Biochemist: The target is the alginate biosynthesis regulatory protein from Alishewanella.

Target sequence: MNILIVDDEPLARSRLRRLLAECAVNAVVTEAASAEQARQLAASLQPDLVLLDISMPGESGLQLAEAFANSTLPPALIFVTAYPEHALAAFNVHPVDYLLKPVSLSQLQRSLQRACQLNRLQQQPLELPLVSYQHAGLQKTVPLTEVLFFAAEDKYVRMQLADQNILLDKSLHQLEAAYPQLLRIHRQTLINPLYLTAIRQPATGPALAELVQGKYKLPISRRALGTVKQALHS

Starting minibinder: QDEPLELDEEDEALLALISALMGKMTREEKQRLWLMVMRLMRRARESDDPEEKKRLKRFVKIFKEAFIRRVESAEDSSDDDDSQ

Predicted starting complex, target first:
Amino acid sequence: MNILIVDDEPLARSRLRRLLAECAVNAVVTEAASAEQARQLAASLQPDLVLLDISMPGESGLQLAEAFANSTLPPALIFVTAYPEHALAAFNVHPVDYLLKPVSLSQLQRSLQRACQLNRLQQQPLELPLVSYQHAGLQKTVPLTEVLFFAAEDKYVRMQLADQNILLDKSLHQLEAAYPQLLRIHRQTLINPLYLTAIRQPATGPALAELVQGKYKLPISRRALGTVKQALHS
Amino acid sequence: QDEPLELDEEDEALLALISALMGKMTREEKQRLWLMVMRLMRRARESDDPEEKKRLKRFVKIFKEAFIRRVESAEDSSDDDDSQ
């Protein structure tokens, strides 16, 4: 397996080379200090995997990621960066993984396992969390990122979206188990912490989780209050 | 320090950039971005480095604001249909 490391920092490349040596992967490792050098090496090397720091000056890292994704025989891409905002512009190239510096051995091993399971010619996108439901006899899906919260209503669970709600024949326990990204704030309520904007303590009654600048005010159980506070301030 | 981070002028510029990019993203691309934000939130929570934790919390806050603004915008566009 041919691995190309692209990073303008010599110490960063040296660290990745040492970590790769500790992995149980039979690989030839080549280094590039710039996008131009990476292009030249890739033309002859035909790498199977590229570890790319896209935070290099200007847009050269992004342009390189797009060039690899659009090549005749695309390598697997793993982004390795200290600046996750720079990876934003490269979402359309469908990297195998994102690693935030400093990279640990365990993080790199998991990313290599994912890359080795993929065919060079068939890059698989990341599995996206979808909520499946039935409506009028049709099976439908919605991305989890569009879900604001789930609330128990009798024998159904209400899934709240921005402009509508949908009743599901699923339990909060099933949803909590399926979607570890969600936060249980009450026995009747499971929220998407992405939309948590405040915690309000009224003069009487339980603390309230405010979602979407206070449009939704949802009771927080005494047990969950510490966890919800932590989620708000992280 | 443990104080909540506020958005300065550089943060507002980054938020504007992220919001503009999100306007061009597909639903799938926005979900990939959301997964990245969730990984950053986890890393911020688990980090022992105060500088890394502070940087990640600030970045997460900016991304959260971009998603929240899109929800608010969608509600404005759909209020007539949902007010039944």

Structural biologist: All structures and binding effects discussed here are computed predictions, not experimental measurements.

Biochemist: What happens with the binder mutations L33->Y and F59->L?

Structural biologist: L33 rests against target L88, and F59 against target P84 and E85. The predicted effect is negative. No reliable bound arrangement emerges, so contacts cannot explain the loss, and either mutation could be responsible.

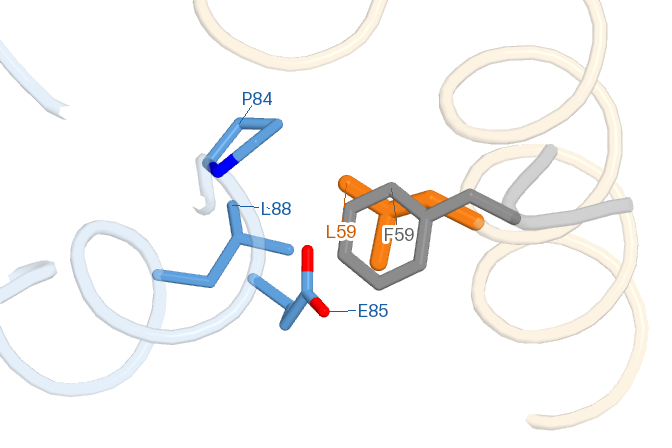
F59->L beside target P84, E85 and L88, with the old side chain gray, the new one orange and target residues blue. The close-ups each come from a single predicted structure, whose polar contacts are dashed; the text follows the consensus of the predictions, so the two can differ.

Biochemist: What about D82->H, in the binder's tail?

Structural biologist: D82 has no lasting contact with the target. The predicted effect is neutral. Histidine finds no steady partner either, which probably explains the tolerance.

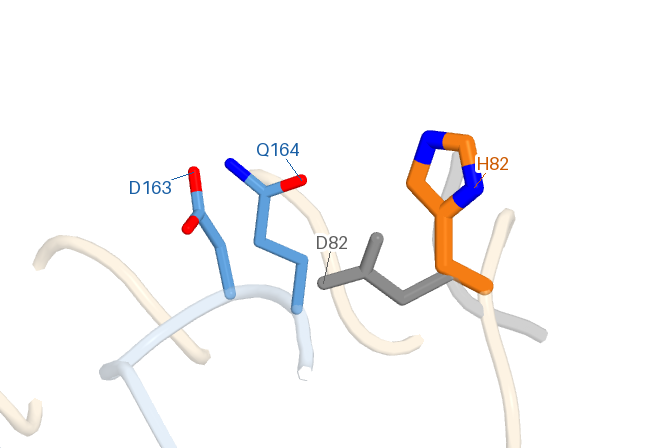
D82->H near target D163 and Q164.

Biochemist: And R43->G, in helix 2?

Structural biologist: R43 lies against target L100 and hydrogen-bonds to the backbone there and at P102. The variant comes out about level with the baseline. Glycine loses these contacts, and binder R39 loses its salt bridge to target D97, suggesting that this patch contributes little.

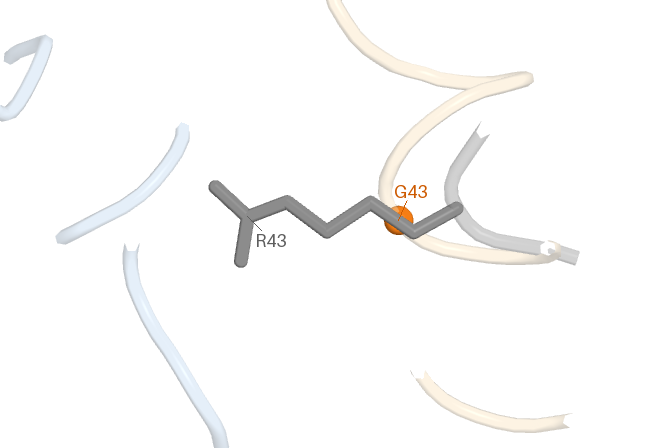
R43->G, with the old binder overlaid on the new pose and no target residue close enough to draw.

Biochemist: How do R27->Q and K64->R fare together?

Structural biologist: R27 touches target P143 and forms a salt bridge with E146. In helix 3, K64 meets target L194 and hydrogen-bonds to the L196 backbone. The pair has a negative predicted effect, with no dependable placement on the target. Losing the charge pair could matter, as could fitting arginine's broader tip against the backbone.

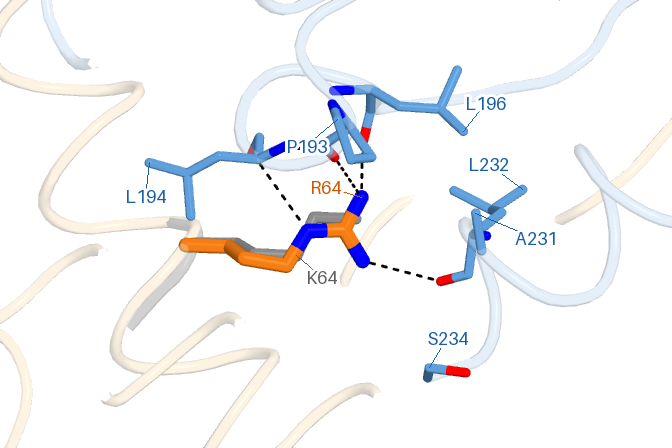
K64->R near target P193, L194 and L196.

Biochemist: What about K30->R with E65->L?

Structural biologist: K30 has no stable target partner, and E65 only grazes target Q213. Here the predicted effect is positive, and both mutations enter the baseline. Their contacts stay much the same and do not explain the gain. Leucine may favor the helix, but neither mutation is tested alone.

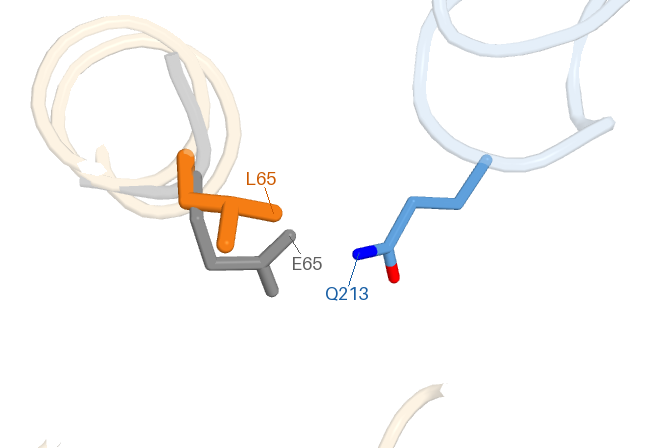
E65->L beside target Q213.

Biochemist: What follows from L33->S and L35->Y?

Structural biologist: L33 sits against target L88, while L35 brushes target L126 and L128. The predicted effect is negative. Serine hardly reaches L88, while tyrosine meets target L126 and P129 and hydrogen-bonds to Q181. Binder Q31, R55 and K64 lose hydrogen bonds to the target backbone, perhaps outweighing the new contacts.

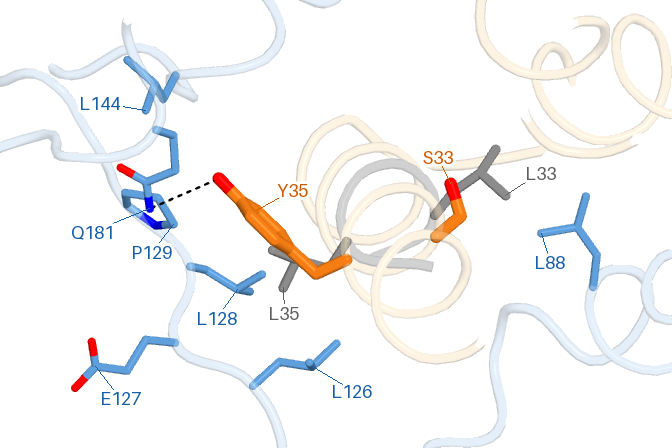
L35->Y and L33->S with target L88, L126, P129 and Q181.

Biochemist: And I18->V with K64->Y?

Structural biologist: I18, in helix 1, contacts target L88. K64 lies against target L194 and bonds to the backbone of P193 and L196. The predicted effect is strongly negative, leaving no convincing bound structure. Tyrosine cannot reproduce lysine's flexible, charged reach toward backbone oxygens, a plausible cause that this pair does not isolate.

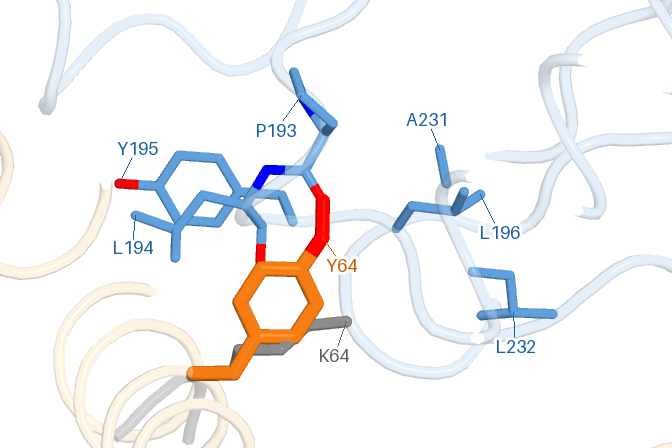
K64->Y near target P193, L194 and L196.

Biochemist: How about L35->R and R45->Y?

Structural biologist: Both old residues make only glancing contact, L35 with target L126 and L128, and R45 with target Q230. This variant has a large negative predicted effect, and its position on the target is uncertain. A charge beside those leucines may be costly, though the bulky tyrosine could also contribute.

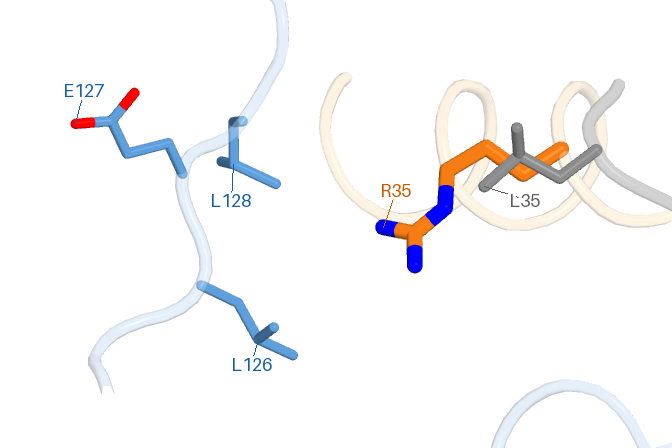
L35->R beside target L126, E127 and L128.

Biochemist: What does D2->N do?

Structural biologist: D2 sits in the binder's opening loop without a steady target contact. The prediction is essentially unchanged. Asparagine also stays unengaged, so the charge there seems unimportant.

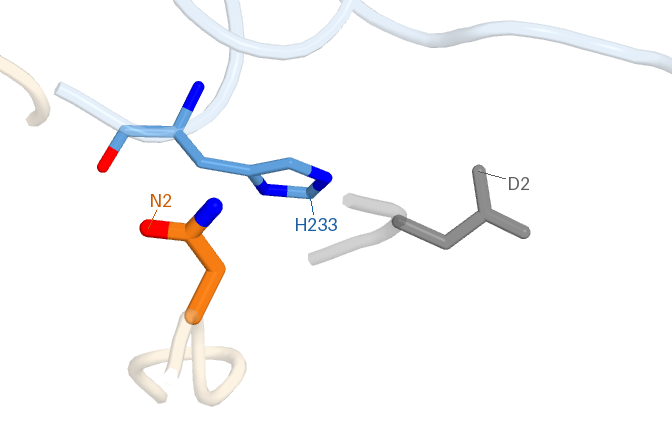
D2->N near target H233, with the old binder overlaid on the new pose.

Biochemist: And E29->F?

Structural biologist: E29, in helix 2, leans on target F91. The predicted effect is negative. Pairing aromatic rings might seem attractive, but no trustworthy complex results, so the contacts offer no explanation.

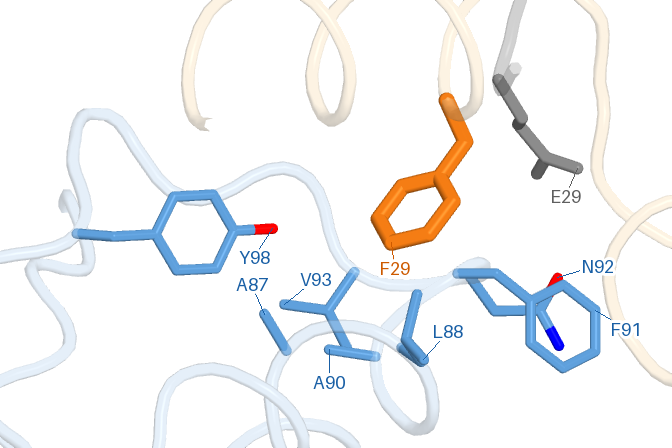
E29->F near target L88, F91 and Y98.

Biochemist: What happens with W34->F?

Structural biologist: W34 projects from helix 2 among target L144, T145, Q181 and L194. The predicted effect is strongly positive, and F34 joins the baseline. Phenylalanine keeps those partners and adds target N192, while binder L5 reaches target T197. The smaller ring probably fits this partly nonpolar site better, even though binder Q31 gives up its hydrogen bonds to the target backbone.

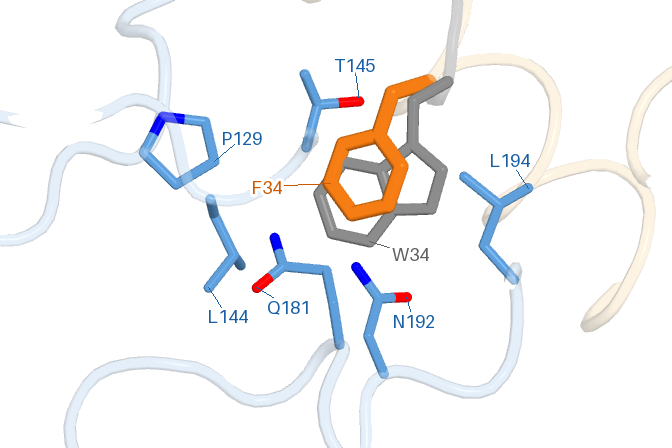
W34->F among target L144, T145, Q181, N192 and L194.

Biochemist: How do Q31->L and I68->R compare with that baseline?

Structural biologist: Q31 touches target L128 and P143, and I68 lies against target Y195, V212 and Q213. Together they have a strongly negative predicted effect. Leucine adds target P129 and T145. Arginine leaves V212 and bonds to the target backbone at L194 and L196, while binder K64 loses its own L196 bond. Arginine may be displacing lysine while sacrificing nonpolar packing, though leucine could share the blame.

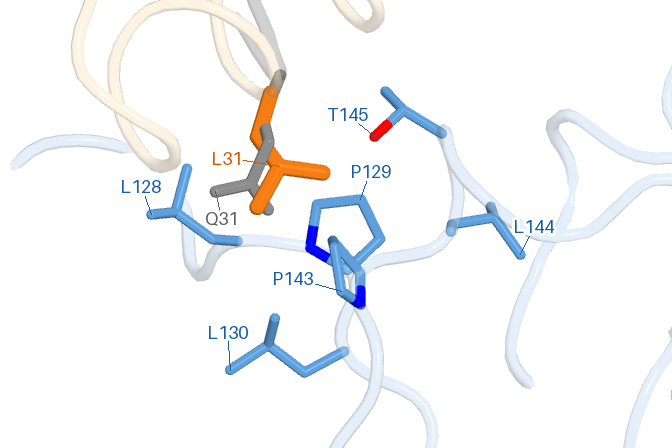
Q31->L near target L128, P129, P143 and T145.

Biochemist: What about R45->S?

Structural biologist: R45 contacts target Q230. The predicted effect is neutral, so the baseline keeps arginine. Serine maintains that contact, and binder E46 gains a salt bridge to target R110. A long, charged side chain appears unnecessary here.

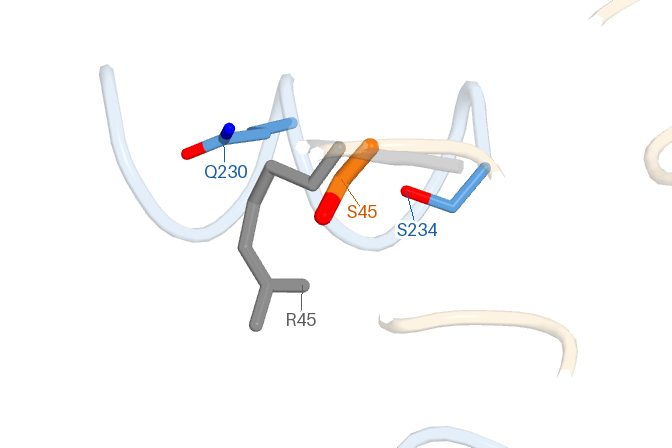
R45->S beside target Q230 and S234.

Biochemist: And K57->R with E75->Q, both in helix 3?

Structural biologist: K57 bonds to the backbone of target H233 and touches S234. E75 meets target A162 and forms a salt bridge with K215. The predicted effect is positive, and both are carried forward. Arginine rests against H233 and S234. Glutamine trades the salt bridge for hydrogen bonds to target Y216 and the A162 backbone. Its amide can donate as well as accept, which may suit this site, but the credit cannot be divided.

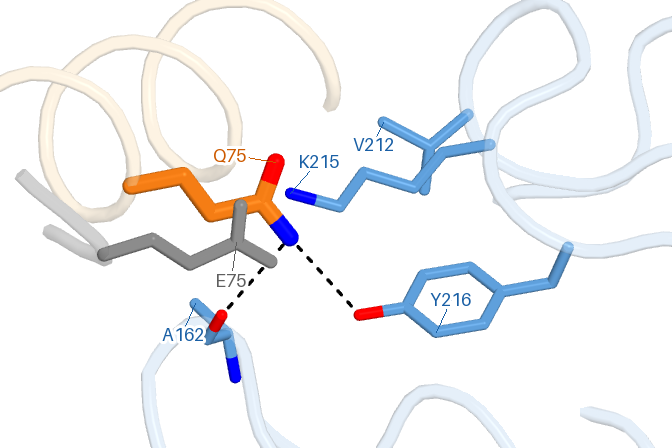
E75->Q among target A162, V212, K215 and Y216.

Biochemist: What does D2->N do on this baseline?

Structural biologist: D2 still lacks a regular partner, and the predicted effect is again neutral. Asparagine now touches target I199 and hydrogen-bonds to H233, but contacts from a presumably flexible end may be worth little.

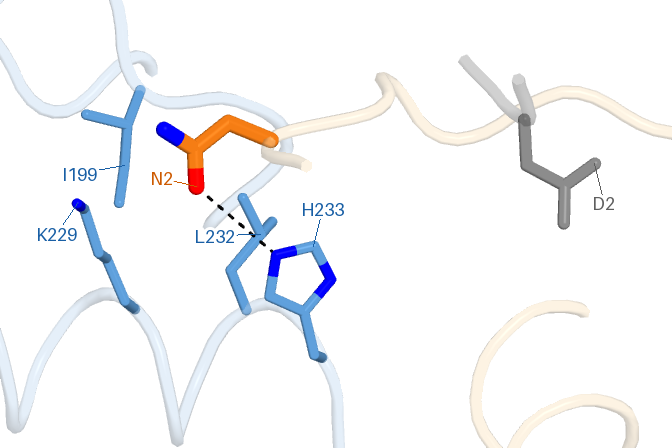
D2->N near target I199 and H233, with the old binder overlaid on the new pose.

Biochemist: How does R32->D fare?

Structural biologist: R32 lies against target L126. Reversing its charge has a negative predicted effect. Aspartate contacts target F91 instead, as does binder M36. The short side chain may lack the reach for L126, and aspartate generally suits helices less well.

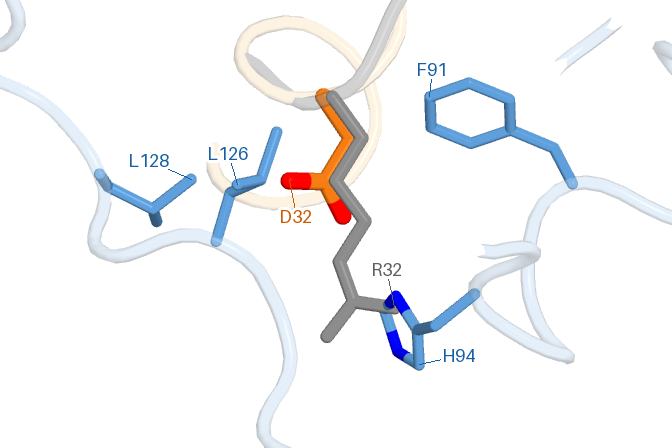
R32->D near target F91, H94 and L126, with the old binder overlaid on the new pose.

Biochemist: What about M38->K and Q84->I?

Structural biologist: M38 nestles against target Q181 and L194, while the terminal Q84 skims target R158. The predicted effect is negative by a wide margin. Lysine bonds to the Q181 backbone but leaves L194, binder F34 loses target L144, and isoleucine makes no lasting contact. A charge disturbing the packing around F34 is the likelier cause, although it is not isolated.

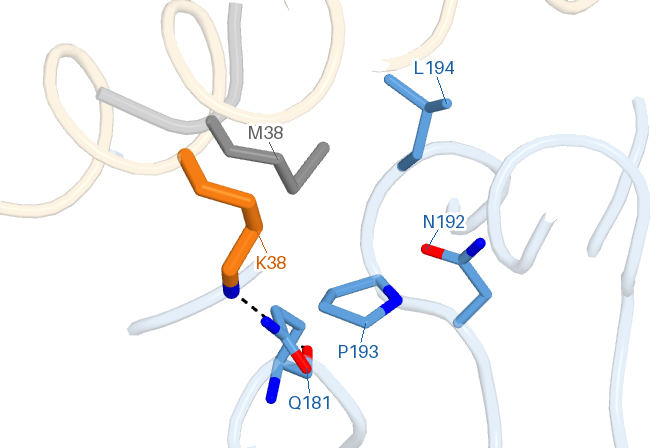
M38->K near target Q181, N192 and L194.

Biochemist: And I18->V with A44->T?

Structural biologist: Neither old residue steadily touches the target in this baseline. The predicted effect is neutral, and neither mutation is kept. Valine reaches target L88 and threonine target S234, without evident benefit. This tolerance points toward K64->Y as the trouble in the earlier pairing, though the baseline differs.

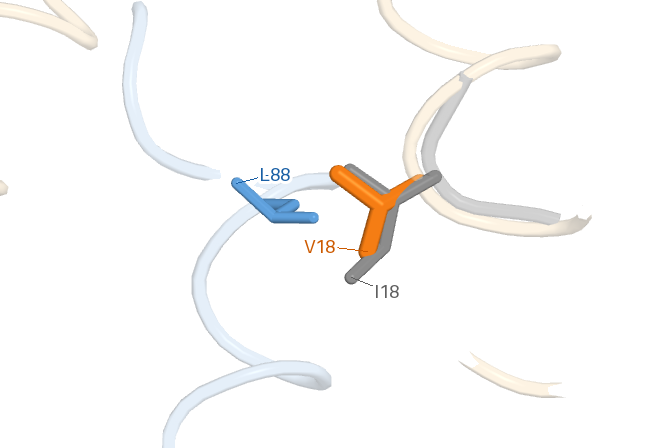
I18->V beside target L88, with the old binder overlaid on the new pose.

Biochemist: Which design comes out best overall?

Structural biologist: The one carrying K30->R, W34->F, K57->R, E65->L and E75->Q. Its predicted binding is far better than the starting design's, and its interface is modelled with confidence.

Final sequence: QDEPLELDEEDEALLALISALMGKMTREERQRLFLMVMRLMRRARESDDPEEKKRLRRFVKIFKLAFIRRVESAQDSSDDDDSQ

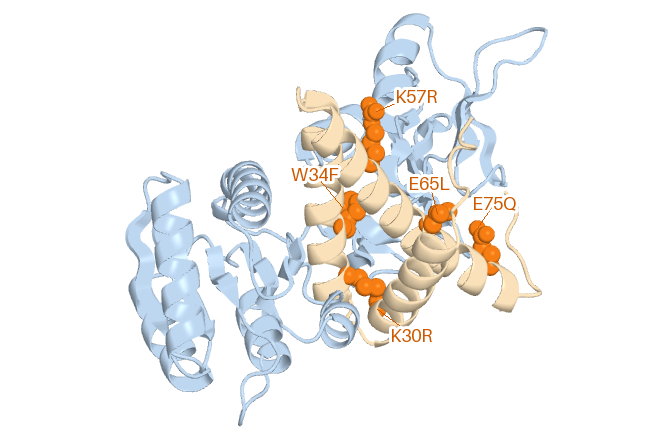
The whole final complex, with the target pale blue, the binder pale orange and side chains that differ from the start as orange spheres.

Biochemist: So what does this target want from a binder?

Structural biologist: The predictions favor an interface carried by helices 2 and 3. The clearest preference is phenylalanine over tryptophan at binder position 34, with nonpolar M38 and F67 joining it around target L194. Binder I68 and V71 supply aliphatic packing against target Y195 and V212, although positions 67 and 71 are never varied.

Paired mutations suggest keeping leucine at binder position 35, lysine at 64 for the target's L196 backbone, arginine at 57 against the target's end, and glutamine at 75 for target A162 and Y216. They also argue against positive charges at binder positions 35, 38 and 68, while single mutations disfavor phenylalanine at 29 and aspartate at 32. Binder positions 2, 43, 45 and 82 tolerate at least some change. Extra hydrogen bonds alone do not ensure better predicted binding, especially when they come at the expense of nonpolar packing.